Side-chain changes in a minibinder against an Smr domain-containing protein

The target was an Smr domain-containing protein.

Target sequence: MASKPRFIMCTCTGECPGFKNVNFWKLLNFVRNELDVEYAVIHPQLCVDDGERFLEDLLRPEVKLVIGACDPRMQKKMLRDAFEKKGIAFEDAVVALDLRNMTTEEAMAKVKEAMDGTRNE

Starting binder sequence: DKEIERRLYELEQDALNAKSADDKTINGMDYGKYISKHGSKESARRLEEVLKIIAKKYPKKSDNRYQFDQFVKQVLRKFGLQ

Computed backbone of the complex, before any changes:
Amino acid sequence: MASKPRFIMCTCTGECPGFKNVNFWKLLNFVRNELDVEYAVIHPQLCVDDGERFLEDLLRPEVKLVIGACDPRMQKKMLRDAFEKKGIAFEDAVVALDLRNMTTEEAMAKVKEAMDGTRNE
Amino acid sequence: DKEIERRLYELEQDALNAKSADDKTINGMDYGKYISKHGSKESARRLEEVLKIIAKKYPKKSDNRYQFDQFVKQVLRKFGLQ
């Protein structure tokens, strides 16, 4: 009954140039079909109000996330409030990945690497 | 509220005085986040001005610029400015 990590792809509106070579749907289906995750979802902008509400709805102490998005420093700064509201340290719950300026295959590999690391811990 | 005005001033200065284009952009996101939670229409207008100041000095030097631009648009929309 160990909690599996959840994958969230934040597409930054879907039009960020840094994702021009990433097929989000191929990435999502790779993760959900090939990696041992609870689920995989896309959200267009986690750092604004509806993204924060989404995180508040899903966060519990046992929830672990792999977030594919932008600069991990920015992820931490912009998403912390939802975690703090739930008494969860961002660093304990999240493996933050910058998937910008990659191909789909590079992004798949990076997410797999993060998931493999989470499983061994 | 005087506490909010003090924090707005501090966060604006943190964004404008950061050493690099990337740090200005990241600190600008912090400023915008605070405005979204505690600010006003006037604060949101100032955020847009800060974005323009940063953009003018560093038009293409931050990997995080698209994120900042899109975040500011959302703050402006929240306050009825777009």
């Amino acid at each position: 009954m160990a909690s599996k990590p959840r994958f969230i792809m934040c597409t930054c509106t879907g039009e960020c140039p840094g994702f021009k070579n990433v097929n989000f749907w191929k990435l999502l289906n790779f993760v959900r079909n090939e990696l041992d995750v609870e689920y995989a979802v896309i959200h267009p902008q986690l750092c604004v109000d509806d993204g924060e509400r989404f995180l508040e709805d899903l966060l519990r102490p046992e929830v672990k996330l792999v977030i594919g998005a932008c600069d991990p420093r920015m992820q931490k700064k912009m998403l912390r409030d939802a975690f703090e509201k739930k008494g969860i340290a961002f660093e304990d719950a999240v493996v933050a990945l910058d998937l910008r300026n990659m191909t789909t295959e590079e992004a798949m590999a990076k997410v797999k690497e993060a998931m493999d690391g989470t499983r061994n811990e | 509220d005087k506490e909010i005005e003090r924090r707005l001033y501090e966060l604006e200065q943190d964004a404008l005085n950061a050493k690099s284009a990337d740090d200005k952009t990241i600190n600008g996101m912090d400023y915008g986040k605070y405005i979204s939670k505690h600010g006003s229409k006037e604060s949101a207008r100032r955020l847009e001005e800060v974005l323009k100041i940063i953009a003018k000095k560093y038009p293409k030097k931050s990997d995080n610029r698209y994120q900042f631009d899109q975040f500011v648009k959302q703050v402006l929309r929240k306050f009825g400015l777009q």

All structures and effects on binding described here were computed, not measured.

1. For the binder carrying Asp30Glu and Tyr66Trp, predicted association was favored over the starting design. In binder helix 2, the longer Glu30 kept a salt bridge to target Lys77 and added one to Arg80. In helix 4, Trp66 still covered the target's Glu15, Cys16 and Pro17 loop, though it lost the tyrosine's contact with Cys12 and hydrogen bond to Thr13. Either change may have helped, and this variant became the parent sequence.

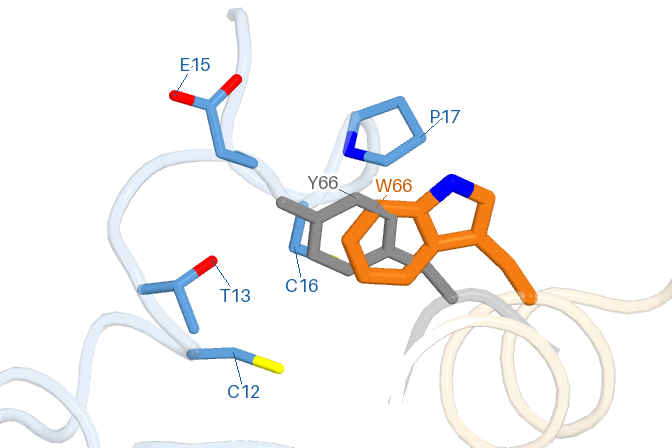
Tyr66Trp beside target Cys12, Thr13, Glu15, Cys16 and Pro17, with the old side chain gray, the new one orange and target residues blue. Only one of the repeated predictions is pictured each time, with dashes for its possible hydrogen bonds; a bond that most other predictions lack is treated as absent in the text.

2. Under Ile26Tyr and Glu30Trp, the modelled interface became weaker than in the parent sequence. Tyr26 met the same target residues as isoleucine: Arg73, Met74 and Lys77. Trp30 lay against target Lys77 and Arg80 but could not pair with their charges, a likely cost. Binder Asn27 and Asp63 also lost hydrogen bonds.

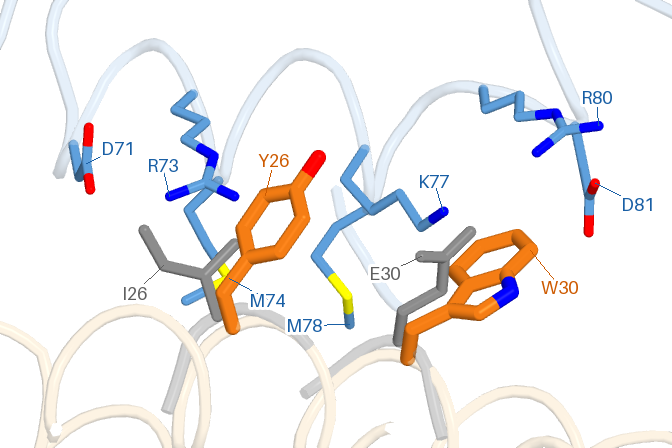
Ile26Tyr and Glu30Trp near target Arg73, Met74, Lys77 and Arg80.

3. Following Glu30Thr and Phe71Ala, predicted affinity decreased sharply. The variant could not be placed reliably, so its contacts were unknown. The changes removed both the acid paired with target Lys77 and Arg80 and the helix 4 ring resting on target Met78; either loss could have mattered.

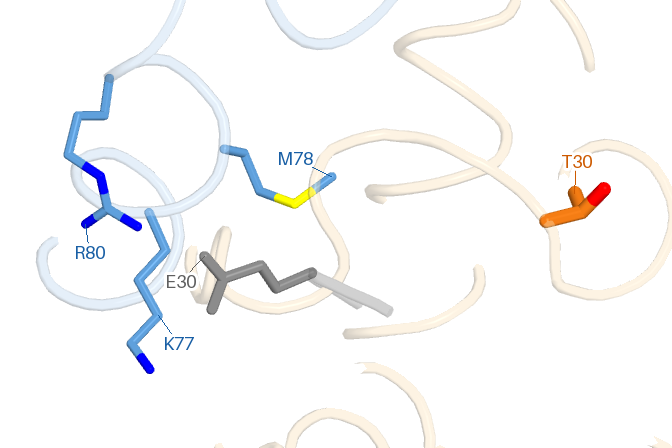
Glu30Thr, overlaid on the parent's pose, near target Lys77, Met78 and Arg80.

4. In the Asp22Trp and Trp66Leu variant, the computed interaction was weakened. Trp22 lay against target Asp71 and Arg73, removing a like-charge encounter with the first but also a salt bridge to the second. Leu66 only grazed target Pro17, suggesting that it was too small to cover the loop. Binder Glu30 also lost its bridge to target Lys77, and Gln67 its hydrogen bond to target Arg100.

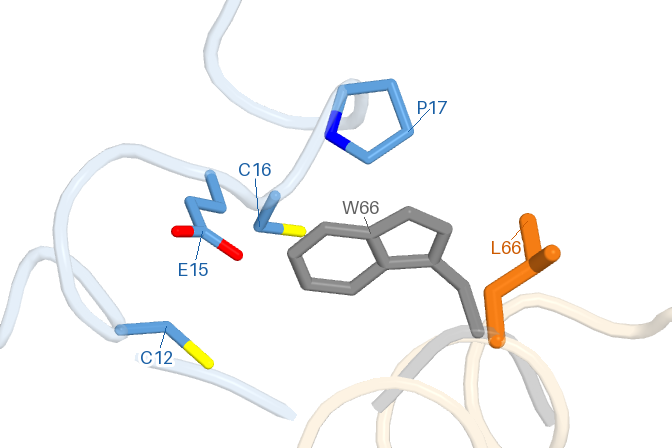
Trp66Leu beside target Cys12, Glu15, Cys16 and Pro17.

5. For Asp22Gln and Lys78His, the predicted verdict was neutral for binding. Gln22 gave up both the attraction to target Arg73 and the repulsion from Asp71, which may have cancelled. Binder residue 78 had no lasting contact before or after. The parent sequence was retained.

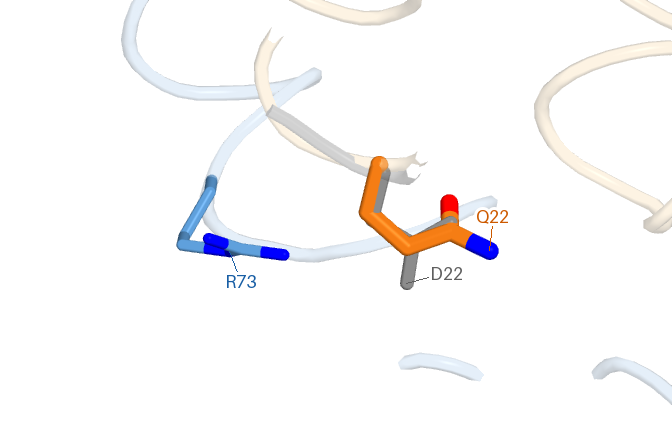
Asp22Gln near target Arg73.

6. With Asp63Glu and Gln67Trp, predicted association was disfavored relative to the parent sequence. Glu63, in helix 4, kept a hydrogen bond to target Asn101 and added contact with Arg100. Gln67 had fitted against target Cys12, Cys70 and Met74 while hydrogen bonding to Arg100; Trp67 instead met Cys12, Thr13 and Gln45. The indole was perhaps too bulky for the original site.

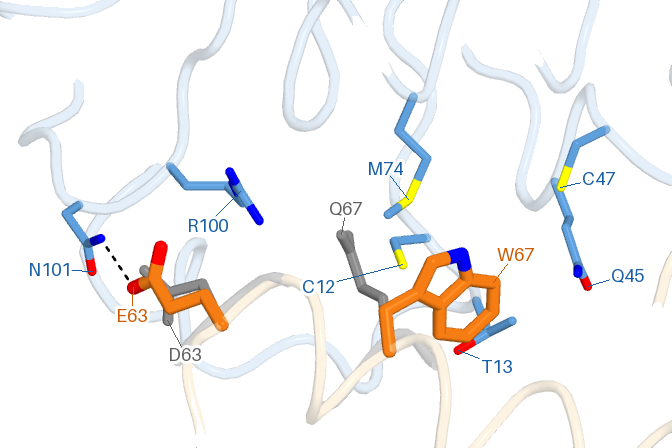
Gln67Trp and Asp63Glu among target Cys12, Thr13, Gln45, Met74, Arg100 and Asn101.

7. Under Ile26Val and Gln74Met, the modelled interface became neither stronger nor weaker. The smaller Val26 still reached target Arg73, Met74 and Lys77, although binder Asn27 lost its hydrogen bond to Lys77. Binder residue 74 exchanged a hydrogen bond to target Gln45 for nonpolar contact with Val48, apparently an even trade. Neither change was kept.

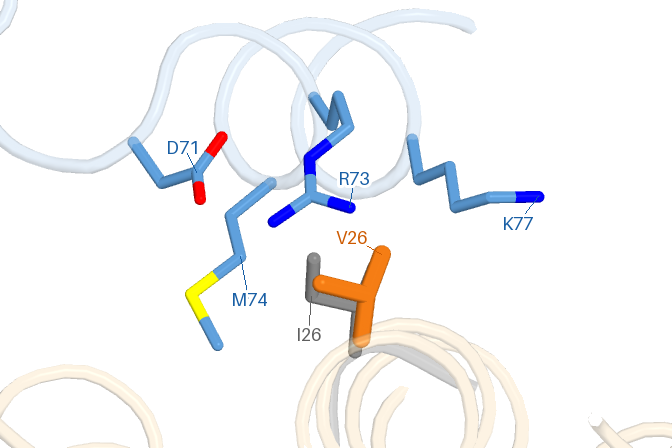
Ile26Val near target Asp71, Arg73, Met74 and Lys77.

8. Predicted affinity was maintained following Lys37Leu and Phe71Tyr. Leu37, in helix 2, gave up salt bridges to target Glu52 and Asp81, while binder Lys33 gained one to Asp81 and lost a hydrogen bond to the target's Cys47 backbone. Tyr71 stayed on target Met78 and added Cys47, suggesting that either aromatic ring suited this site. The parent sequence stood.

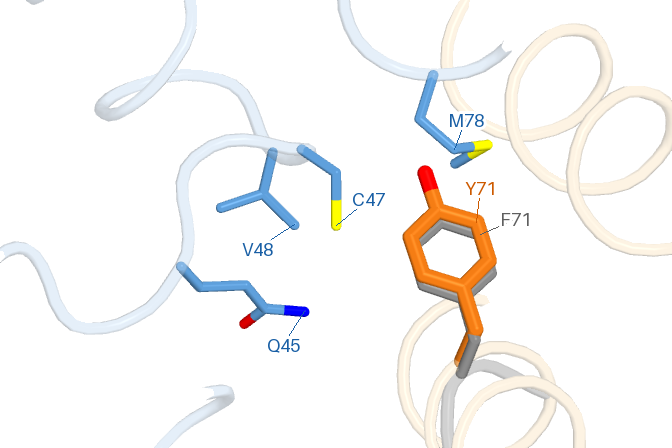
Phe71Tyr beside target Gln45, Cys47, Val48 and Met78.

9. In the Thr25Ala and Asp63Leu variant, the computed interaction was strengthened. Ala25 brushed target Met74, where threonine had made no lasting contact. Leu63 traded a hydrogen bond to target Asn101 for packing against Pro17, Gly18 and Arg100, and binder Phe71 gained target Val48. Added nonpolar burial plausibly outweighed the polar losses, which included the bonds from binder Lys37 to target Asp81 and from Gln67 to target Arg100. This pair was carried forward as the new parent sequence.

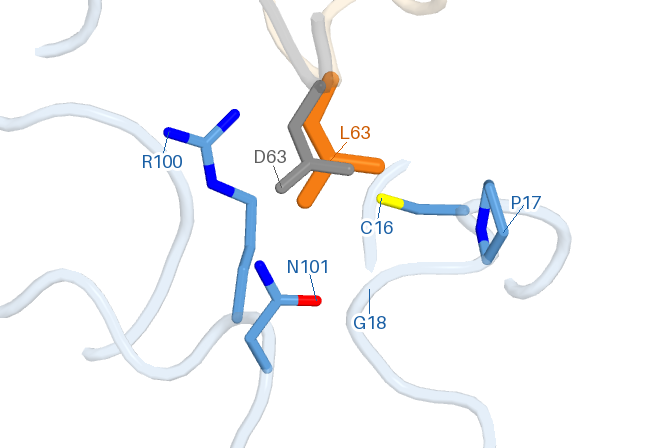
Asp63Leu among target Cys16, Pro17, Gly18, Arg100 and Asn101.

10. Met29Ala with Gln67His was predicted to be neutral for binding and was not kept. Ala29, in helix 2, still touched target Met74 and Met78, so a long side chain seemed unnecessary. His67 retained target Cys12 and Met74 but lost Cys70.

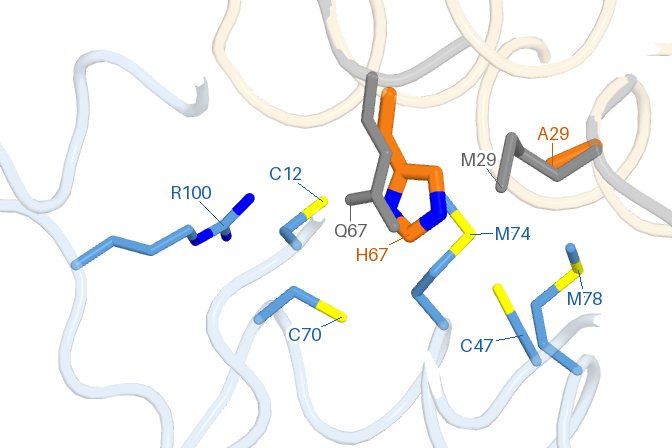
Gln67His and Met29Ala near target Cys12, Cys70, Met74 and Met78.

11. For the binder carrying Asp23Glu and Glu30Asp, predicted association was on par with the parent sequence, which was retained. Glu23 lost the salt bridge to target Arg73, keeping only slight contact. Asp30 bridged to target Arg80 and merely lay against Lys77. Both positions remained acidic, and binder Lys37 regained its bridge to target Asp81, which may have cushioned the losses.

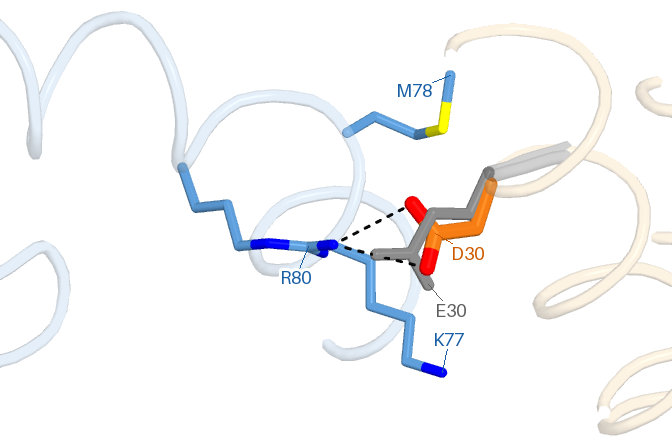
Glu30Asp near target Lys77, Met78 and Arg80.

12. Under Trp66Ala and Phe71Leu, the modelled interface became much weaker, and no dependable arrangement of the complex emerged. In the parent sequence, Trp66 had covered target Glu15 to Pro17, and Phe71 target Val48 and Met78. Losing both rings probably removed too much buried surface, though their shares could not be separated.

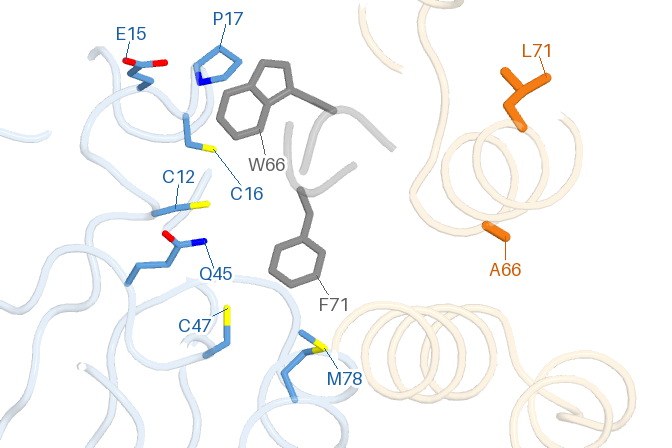
Trp66Ala and Phe71Leu, overlaid on the parent's pose, near target Glu15, Cys16, Pro17, Cys47 and Met78.

13. Following Ala25Leu and Gln67Glu, predicted affinity decreased greatly. Leu25 lost alanine's light touch on target Met74, and binder Phe71 lost target Val48. Glu67 kept target Cys12, Cys70 and Met74 and even gained a salt bridge to Arg100. The contacts did not explain so large a fall, although burying a charge among sulfur-containing side chains may have been costly.

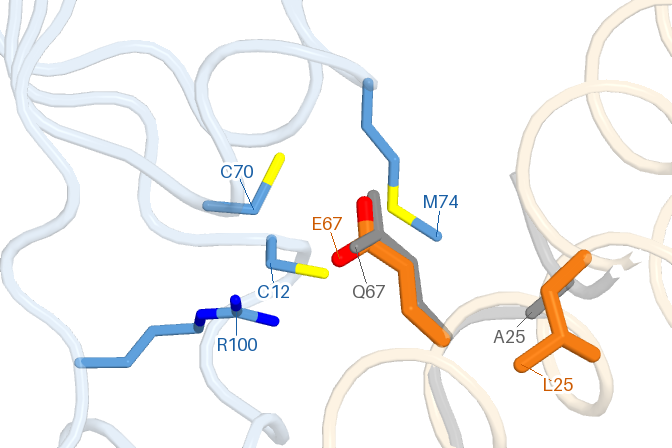
Gln67Glu and Ala25Leu near target Cys12, Cys70, Met74 and Arg100.

14. In the Gln67His and Gln70Leu variant, the computed interaction was preserved. His67 held glutamine's contacts and added target Cys16 and a hydrogen bond to Arg100. Leu70 skimmed target Cys12, Thr13 and Gln45, where glutamine had made no lasting contact, while binder Asn27 lost its bond to target Lys77. As in step 10, histidine appeared an acceptable substitute, but the parent sequence stood.

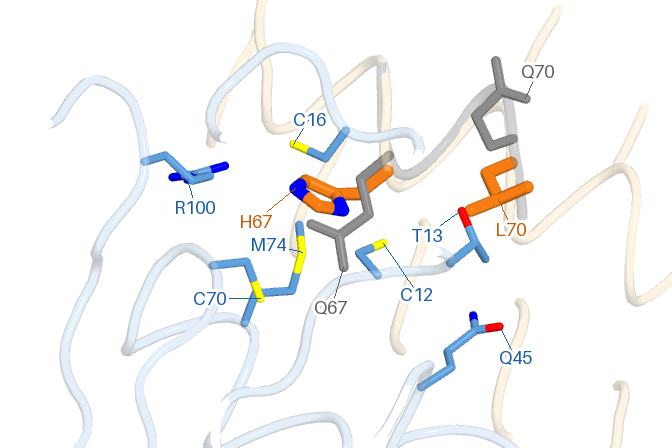
Gln67His and Gln70Leu among target Cys12, Thr13, Cys16, Gln45, Met74 and Arg100.

15. For Asp23Tyr and Lys78Arg, the predicted verdict was strongly destabilizing for binding, and the binder's placement was uncertain. Asp23 had formed a salt bridge to target Arg73, whereas Lys78 had only grazed target Asp49. Because arginine conserved the charge, the tyrosine was the likelier cause. Step 11 had tolerated losing that bridge, so bulk or the missing negative charge may have mattered more.

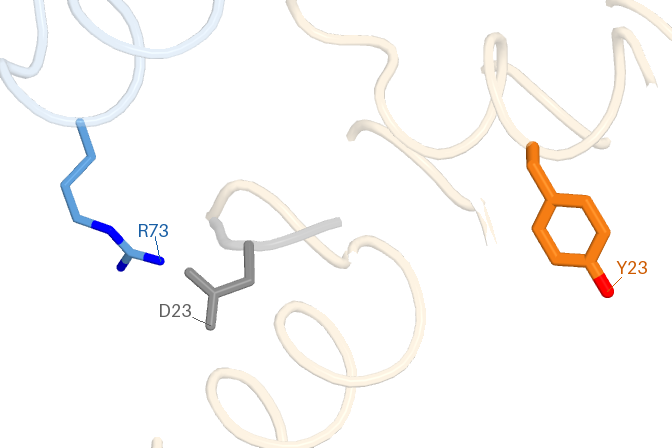
Asp23Tyr, overlaid on the parent's pose, near target Arg73.

16. With Ala55Lys and Gln70Leu, predicted association was on par with the parent sequence. Binder position 55, in helix 3, made no lasting target contact with either side chain. Leu70 again only skimmed target Cys12 and Thr13, probably burying too little to matter. Neither change was kept.

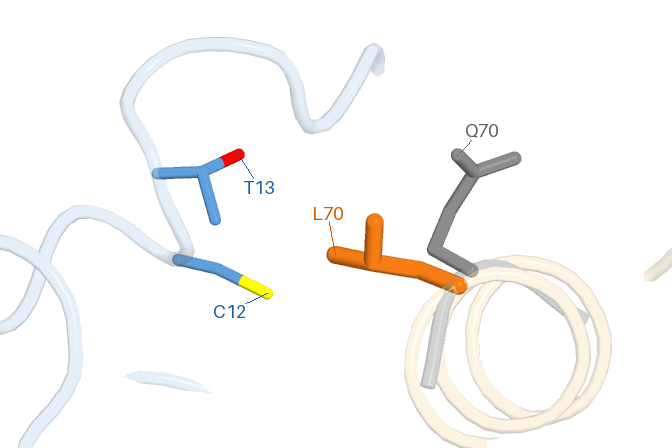
Gln70Leu beside target Cys12 and Thr13.

17. Under Arg65Trp and Trp66Tyr, the modelled interface became weaker. Binder residue 65 did not engage the target in either form, and Tyr66 lost tryptophan's hold on target Glu15, Cys16 and Pro17. Tyrosine had reached this loop in the starting design, so the neighboring changes may have contributed alongside its smaller ring.

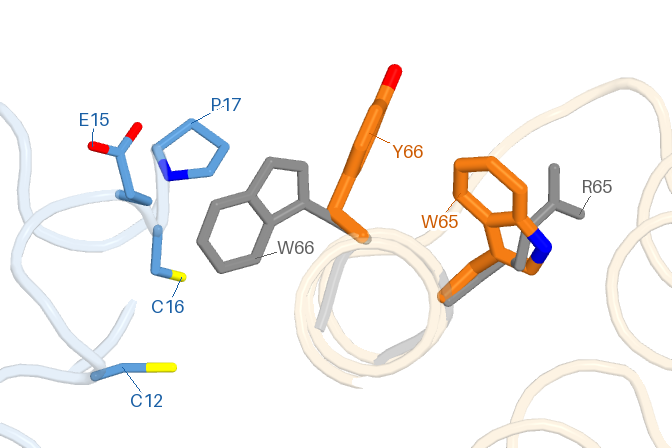
Trp66Tyr and Arg65Trp near target Cys12, Glu15, Cys16 and Pro17.

The best design was the one from step 9, carrying Thr25Ala, Asp30Glu, Asp63Leu and Tyr66Trp. Its interface was modelled with confidence, and it was predicted to bind better than the starting design.

Final binder sequence: DKEIERRLYELEQDALNAKSADDKAINGMEYGKYISKHGSKESARRLEEVLKIIAKKYPKKSLNRWQFDQFVKQVLRKFGLQ

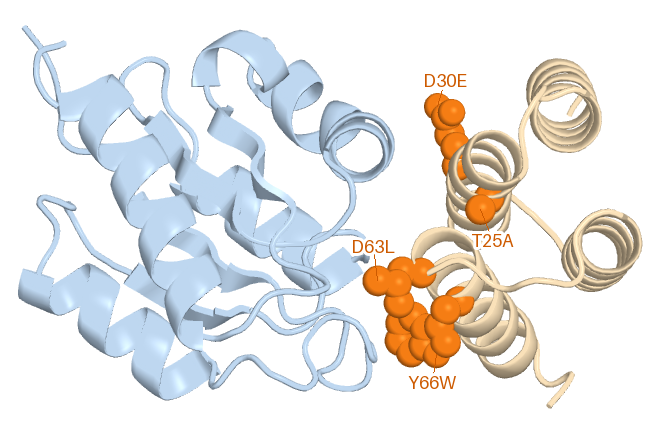
The final complex, with the target pale blue, the binder pale orange and side chains that differ from the start as orange spheres.

Because changes came in pairs, preferences at single positions remained inferences. On binder helix 4, the predictions favored tryptophan at 66 and leucine at 63 around the target's Pro17 loop, and phenylalanine or tyrosine at 71 against target Met78. Position 67 suited a neutral, medium-sized glutamine or histidine beside target Cys12 and Met74. Binder Asn64, never varied, hydrogen bonded to target Asp71 and Arg100.

On helix 2, the predictions favored acids at 23 and 30 facing target Arg73, Lys77 and Arg80, aliphatic residues at 26 and 29 over target Met74, and a small residue at 25. Binder Lys33, also never varied, paired with target Glu52. The changes to avoid were those found in variants with weaker predicted binding: smaller side chains at 66, nonaromatic ones at 71, tryptophan or glutamate at 67, and uncharged replacements for the acids at 23 and 30.